Client: The target is the putative HTH-type transcriptional regulator YddM from Brevundimonas.

Target sequence: MTKMTAPTHPGEIIRDHILPAFGLTIVSAAEALGVARPGFNTMLNGKRALTHEMALKIEALTGVSAEMLTNAQNEYDLAEARARKREIVAGIKKLQPIAA

Starting nanobody sequence: QVQLQESGGGLVQPGGSLRLSCAASGFTSDKDVMYWVRQAPEKGLEWVSTIIPVLDITYYKDSVKGRFTVSRDNAKNTLYLQMNSLKPEDAAQYYCAKVEPEKDKGGTTDPVKEYRGQGTQVTVSS

Predicted structure:
Amino acid sequence: MTKMTAPTHPGEIIRDHILPAFGLTIVSAAEALGVARPGFNTMLNGKRALTHEMALKIEALTGVSAEMLTNAQNEYDLAEARARKREIVAGIKKLQPIAA
Amino acid sequence: QVQLQESGGGLVQPGGSLRLSCAASGFTSDKDVMYWVRQAPEKGLEWVSTIIPVLDITYYKDSVKGRFTVSRDNAKNTLYLQMNSLKPEDAAQYYCAKVEPEKDKGGTTDPVKEYRGQGTQVTVSS
Repeated sequence: MTKMTAPTHPGEIIRDHILPAFGLTIVSAAEALGVARPGFNTMLNGKRALTHEMALKIEALTGVSAEMLTNAQNEYDLAEARARKREIVAGIKKLQPIAA
Repeated sequence: QVQLQESGGGLVQPGGSLRLSCAASGFTSDKDVMYWVRQAPEKGLEWVSTIIPVLDITYYKDSVKGRFTVSRDNAKNTLYLQMNSLKPEDAAQYYCAKVEPEKDKGGTTDPVKEYRGQGTQVTVSS
């Protein structure tokens, strides 16, 4: 049976799989992207969202799809919200569509 | 300990094919970035191909795209490079490698740490 694992934050994907593929350190990647290192490192550690601007910069640098990266952020965000589902959907009752 | 061992090199005629193997041990390679580089005599290392298994992405140097294919056998923890339509410029010592990702340290100027095998020689001659 398939074990469900939490989606990986795109920052961790970039840090662990994309930057190494191009021989980049966090410092050299921040320089190549023209971004401040502390904020970049916070995103790489999964503690700040990957923005669309950053996704486009990484695509320009590496060729990795900005869509793939932003989809990963969306999946991560939705999984975080699902962990709080009970409180988010409290009091919402499912509707039925119009009977045929 | 991390170890990488290349094999499958040899002498082929132009237009021929070879399959290189990179047997890995000491790490779980189904998640690690791995790549192929090559070095011809009196030249620097030249990147050939990279696989990012977690993303199911493979990159190829333009000059080998369509001729070379990277694949993996996870059960054997082995990376392959299938080389078709070989040309004289493909002659080189071929190495497989992996790199350690930089984590949780705020960044460093140190070179990226990599592990590389001893290489296997590919010779292309008519």

Consultant: None of these binders has been made or tested, so the structures and binding effects are all predictions.

Client: Numbering sequentially along each chain, the first variant changes binder Leu55 to Lys in CDR2. The leucine lies against target Ile13, Ile18 and Met68. What happens?

Consultant: Predicted binding is far weaker than for the starting design, with no reliable bound arrangement. Those hydrophobic neighbours probably cannot compensate for burying a charge.

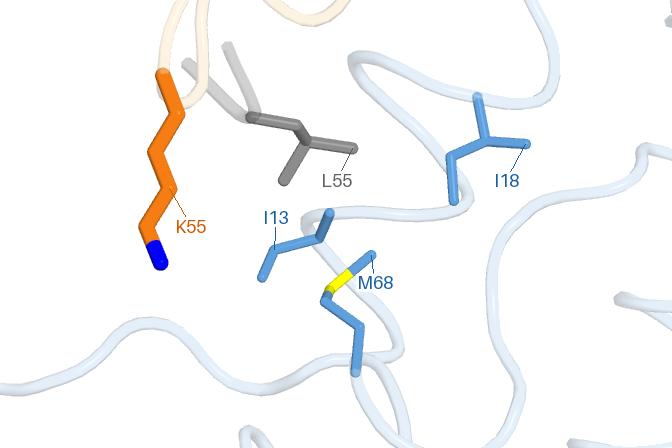
Leu55 to Lys on the earlier pose, with the old side chain gray, the new one orange, and target Ile13, Ile18 and Met68 blue. These views use one predicted model apiece and draw its polar contacts as dashes; the text follows the consensus of the predictions, so the two can differ.

Client: What about Val54 to Phe next door? The valine touches target His17.

Consultant: It scores above the start. The ring keeps His17 and reaches target Ile13, while binder Val33 picks up target Pro20. A larger nonpolar side chain seems to cover this patch better. Phe54 is carried forward in the best design so far.

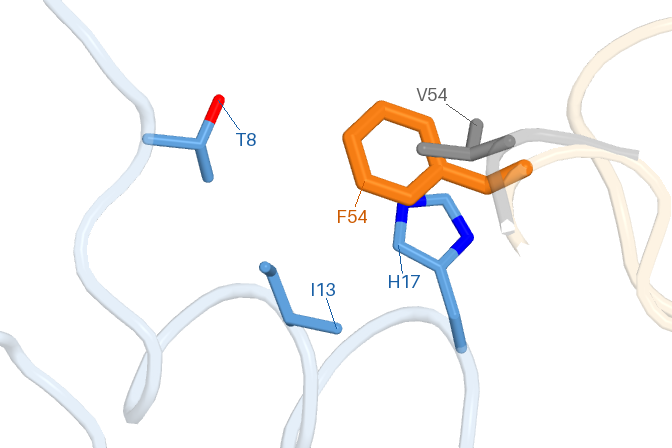
Val54 to Phe, with target Thr8, Ile13 and His17.

Client: And Leu55 to Pro, at the position facing target Ile13, Ile18 and Met68?

Consultant: That falls far below the best design so far, and its placement is uncertain. Proline lacks leucine's reach and may also distort the loop.

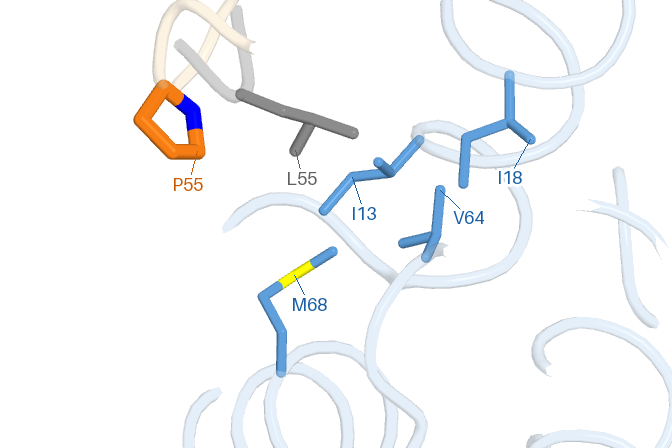
Leu55 to Pro on the earlier pose, with target Ile13, Ile18, Val64 and Met68.

Client: Tyr59 in CDR2 rests on target Phe22 and hydrogen-bonds to the backbone of target Thr62. How does Tyr59 to Trp fare?

Consultant: Predicted binding is much weaker. Tryptophan keeps both interactions and adds target Ala21 and Val64, but the binder shifts. Its Val33, Ile52 and Phe54 lose target Pro20, Ala21 and Ile13, respectively. The bigger ring appears to fit at the expense of its neighbours.

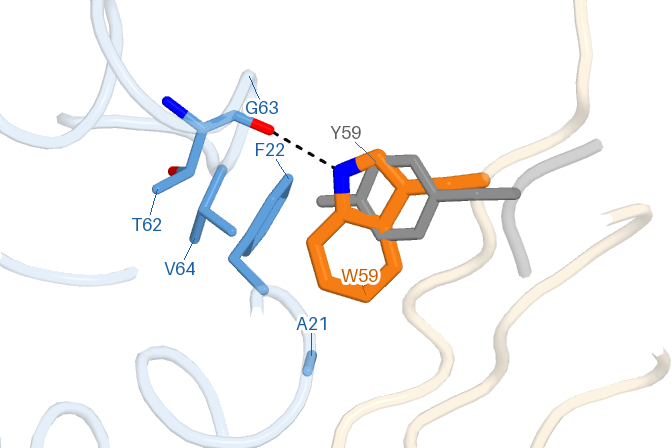
Tyr59 to Trp, with target Ala21, Phe22, Thr62 and Val64.

Client: Gly106 in CDR3 only grazes target Asn41. What does Gly106 to Asp do?

Consultant: It scores far below the best design so far, and no convincing complex emerges. So light a contact doesn't explain the loss, though the loop may need glycine's backbone freedom.

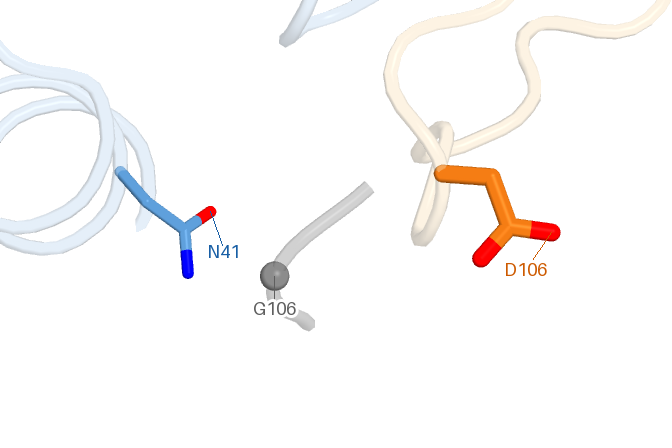
Gly106 to Asp on the earlier pose, with target Asn41.

Client: How about Gly106 to Thr, an uncharged residue in that spot by target Asn41?

Consultant: Predicted binding is again far weaker, with no settled placement. Charge alone therefore seems an unlikely cause. Either side chain may crowd the loop or disfavor its turn, and Gly106 stays.

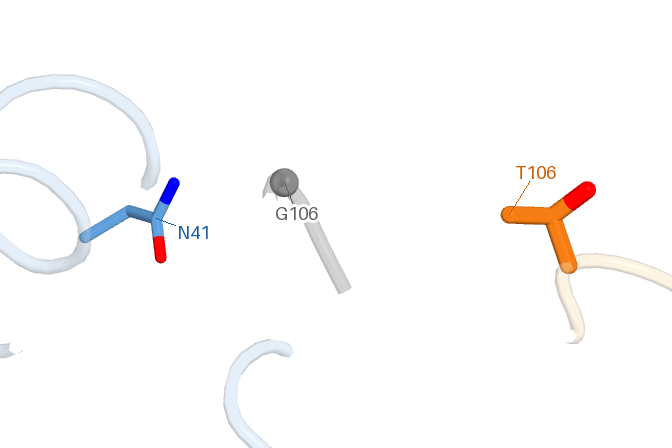
Gly106 to Thr on the earlier pose, with target Asn41.

Client: What about Tyr59 to Leu, replacing the ring that meets target Phe22 and Thr62?

Consultant: The variant scores far below the best design so far and cannot be placed reliably. Leucine is hydrophobic, but it offers neither the flat ring nor the side-chain hydrogen bond, and both may matter.

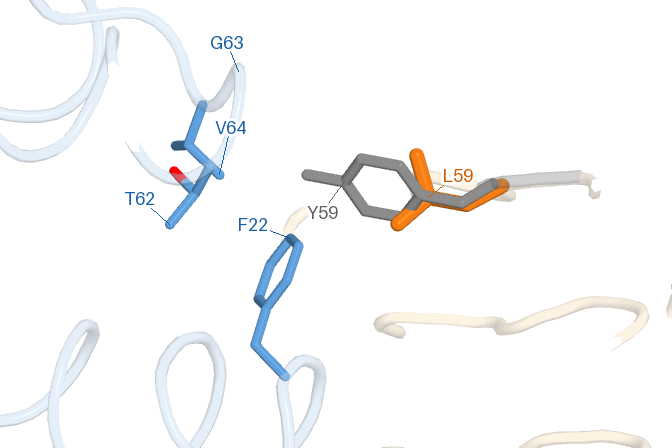
Tyr59 to Leu on the earlier pose, with target Phe22, Thr62 and Val64.

Client: And Leu55 to Val, against target Ile13, Ile18 and Met68?

Consultant: Predicted binding drops sharply, leaving the bound arrangement in doubt. Valine is shorter and branches nearer the backbone, so it probably cannot fill the space that leucine does.

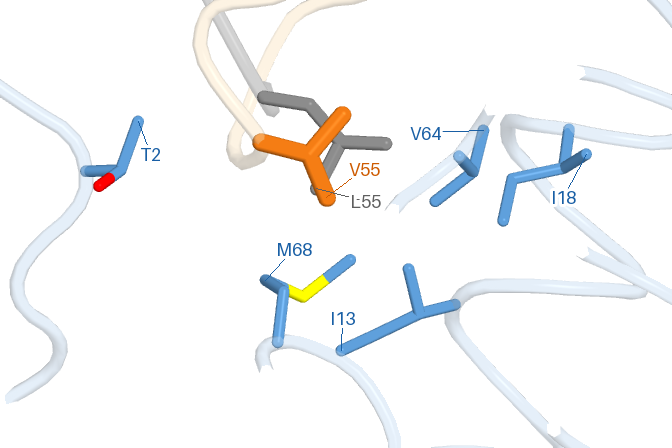
Leu55 to Val, with target Ile13, Ile18, Val64 and Met68.

Client: Ile52 in CDR2 sits against target His17 and Ala21. What comes of Ile52 to Gln?

Consultant: It lands far below the best design so far, without a dependable pose. A flexible, polar side chain is probably a poor replacement where nonpolar surfaces meet.

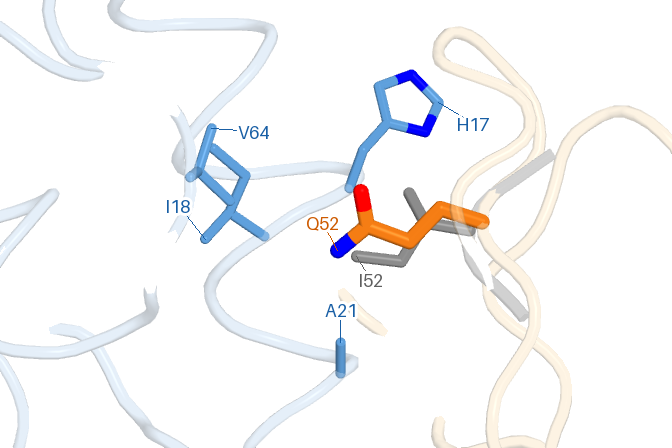
Ile52 to Gln on the earlier pose, with target His17, Ile18, Ala21 and Val64.

Client: Val99 in CDR3 contacts target Pro20. How about Val99 to Ser?

Consultant: Binding is predicted to be far weaker, and the complex is poorly defined. The small, polar serine likely gives up the hydrophobic cover that valine provides for the proline ring.

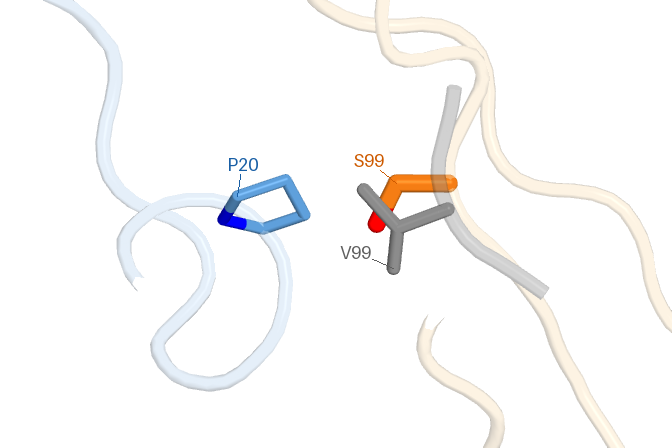
Val99 to Ser on the earlier pose, with target Pro20.

Client: Thr50 in CDR2 touches target Ala21. What does Thr50 to Gln give?

Consultant: A variant that scores far below the best design so far, with no clear way of sitting on the target. Alanine's small side chain allows a close approach, which may leave no room for the longer glutamine.

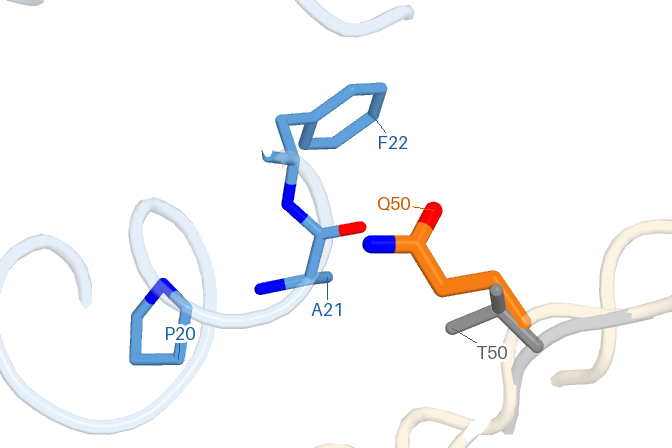
Thr50 to Gln on the earlier pose, with target Pro20, Ala21 and Phe22.

Client: Val33 in CDR1 meets target His17, Pro20 and Ala21. What about Val33 to Leu?

Consultant: Predicted binding is much weaker, and the placement is unreliable. Both residues are nonpolar, so the likely problem is extra length pressing into the target helix.

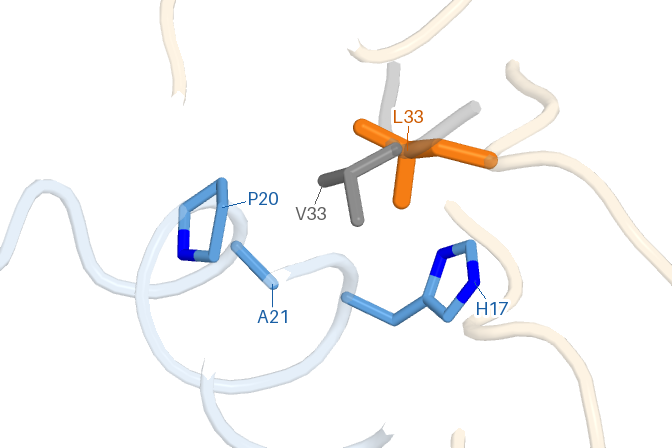
Val33 to Leu, with target His17, Pro20 and Ala21.

Client: Binder Phe54 lies against target Ile13 and His17. How does Phe54 to His compare?

Consultant: It scores far below the best design so far, with no trustworthy pose. Histidine is aromatic but more polar. Since valine and phenylalanine both give a defined interface, nonpolar character seems to matter more than simply having a ring.

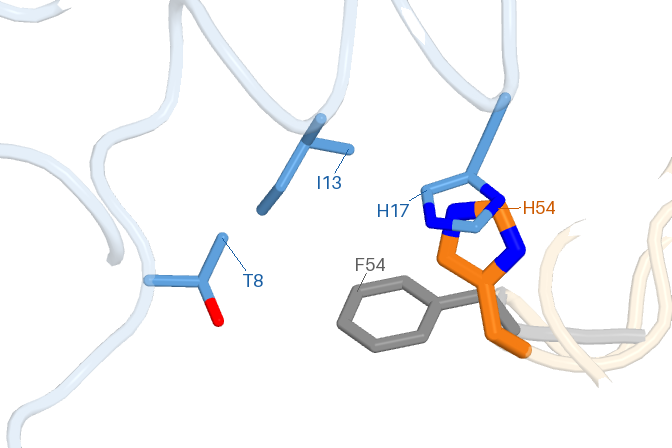
Phe54 to His on the earlier pose, with target Thr8, Ile13 and His17.

Client: Lys105 in CDR3 touches target Asn45 and sits near target Arg15, which is also positive. What happens with Lys105 to Asp?

Consultant: Predicted binding is stronger, and Asp105 joins Phe54 in the best design so far. Here the aspartate only brushes target Asn41, so the gain probably owes more to relieving charge repulsion than to new packing.

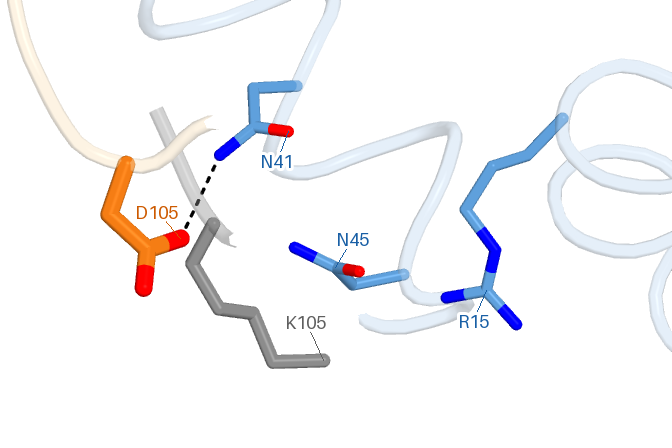
Lys105 to Asp, with target Arg15, Asn41 and Asn45.

Client: What about Leu55 to Tyr, in the patch formed by target Ile13, Ile18 and Met68?

Consultant: It scores below the best design so far. Tyrosine retains only Met68. Elsewhere, binder Ile57 gains target Met68, binder Lys103 meets target Asp16, and binder Thr108 makes a backbone hydrogen bond to target Thr25, which binder Val112 no longer touches. Those gains apparently do not make up for losing leucine's fit against the isoleucines.

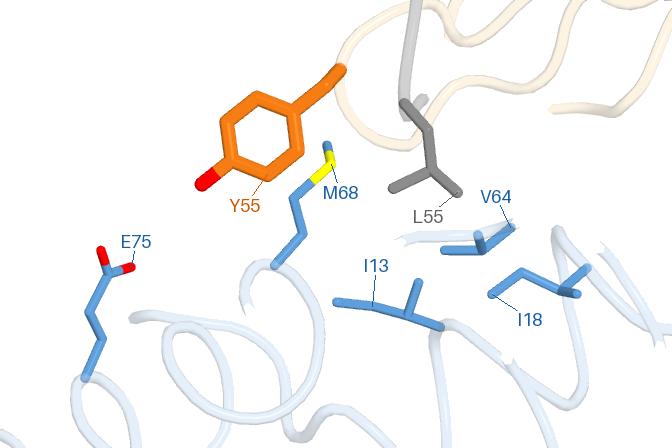
Leu55 to Tyr, with target Ile13, Ile18, Val64 and Met68.

Client: Asp104 in CDR3 makes a backbone hydrogen bond to target Asn41. What does Asp104 to Val do?

Consultant: Predicted binding is about unchanged. Valine has no consistent contact with the target, suggesting that neither the acidic side chain nor that hydrogen bond contributes much. The substitution is not carried forward.

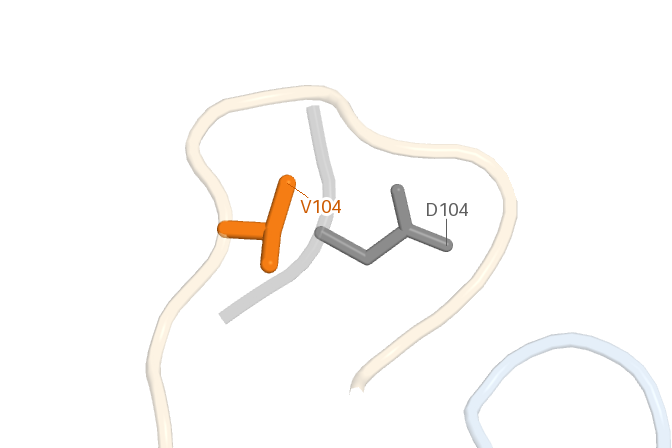
Asp104 to Val, with the old binder laid onto the new pose and no target residue close enough to draw.

Client: And Val33 to Pro, where the valine meets target His17, Pro20 and Ala21?

Consultant: This scores above the best design so far, so Pro33 is kept. It touches the same residues, so the contacts alone don't explain the gain. Its compact ring may steady CDR1 while fitting a space too tight for leucine.

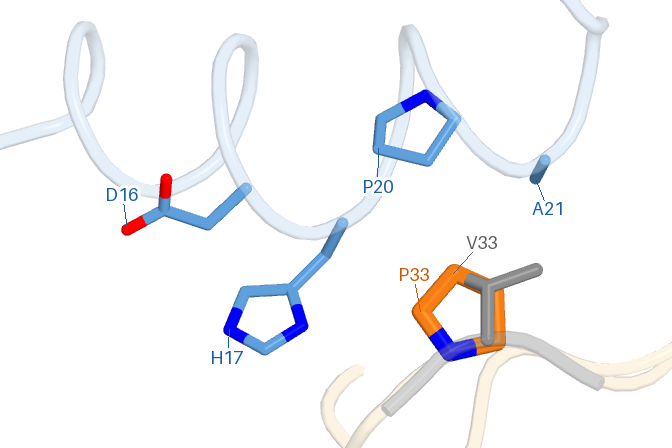
Val33 to Pro, with target Asp16, His17, Pro20 and Ala21.

Client: How about Tyr59 to Pro, where the tyrosine engages target Phe22 and the Thr62 backbone?

Consultant: Predicted binding is far weaker. Proline still touches Phe22 but loses the hydrogen bond. Binder Tyr35 and Trp47 gain target Ala21 and Phe22, respectively, while binder Phe54 loses target Thr8 and binder Val112 loses target Leu24. Together with the tryptophan and leucine variants, this suggests that the site needs both tyrosine's shape and its hydrogen bond.

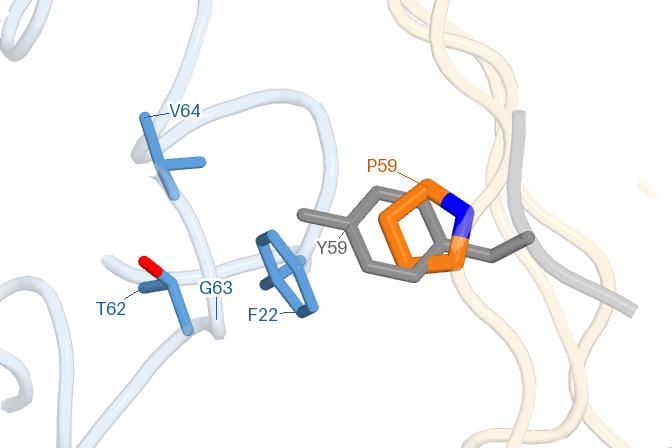
Tyr59 to Pro, with target Phe22, Thr62 and Val64.

Client: What about Ile52 to Leu, at the position against target His17 and Ala21?

Consultant: It falls far below the best design so far, and the bound arrangement is uncertain. Leucine matches isoleucine in size and is similarly hydrophobic, so branching probably matters. Like glutamine, it lacks the branch next to the backbone.

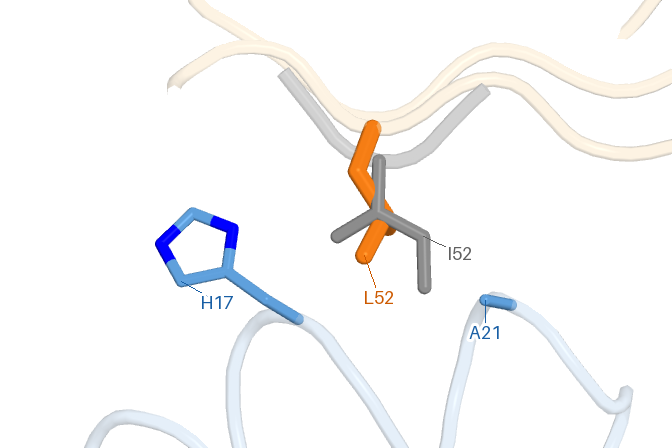
Ile52 to Leu, with target His17 and Ala21.

Client: Which design is best overall?

Consultant: The one combining Val33 to Pro, Val54 to Phe and Lys105 to Asp. Its predicted binding is far stronger than that of the start, and its interface is modelled with confidence.

Final sequence: QVQLQESGGGLVQPGGSLRLSCAASGFTSDKDPMYWVRQAPEKGLEWVSTIIPFLDITYYKDSVKGRFTVSRDNAKNTLYLQMNSLKPEDAAQYYCAKVEPEKDDGGTTDPVKEYRGQGTQVTVSS

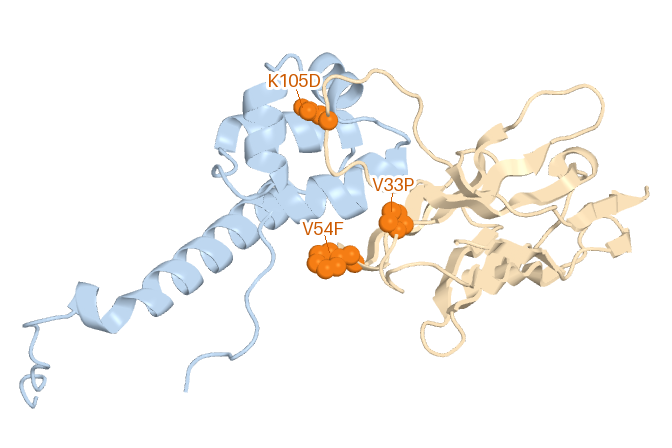
The whole final complex, with the target pale blue, the binder pale orange and the side chains that differ from the start as orange spheres.

Client: What does this target want from a binder?

Consultant: The predictions favor closely fitted nonpolar side chains along the target's helical surface from Ile13 to Phe22. On the binder, that means compact Pro33, branched Ile52, a hydrophobic ring at Phe54, and Leu55 reaching target Ile13, Ile18, Val64 and Met68. Binder Val99 covers target Pro20, while binder Tyr59 pairs packing against target Phe22 with a hydrogen bond to the Thr62 backbone.

In CDR3, they favor aspartate over lysine at position 105. In the final model, Asp105 forms a salt bridge with target Arg37, and binder Lys103 forms one with target Asp16, although it also lies near the like-charged Arg15. Binder Lys31, Ile57, Pro101, Glu102 and Val112 make contacts too, but no variant tests their importance or that of Lys103.

The predictions argue against polar replacements at binder positions 52, 54, 55 and 99, longer side chains at 33 and 50, and replacing Tyr59 or Gly106. Even conservative swaps at 52 and 55 are costly, so shape appears to matter here as well as hydrophobicity.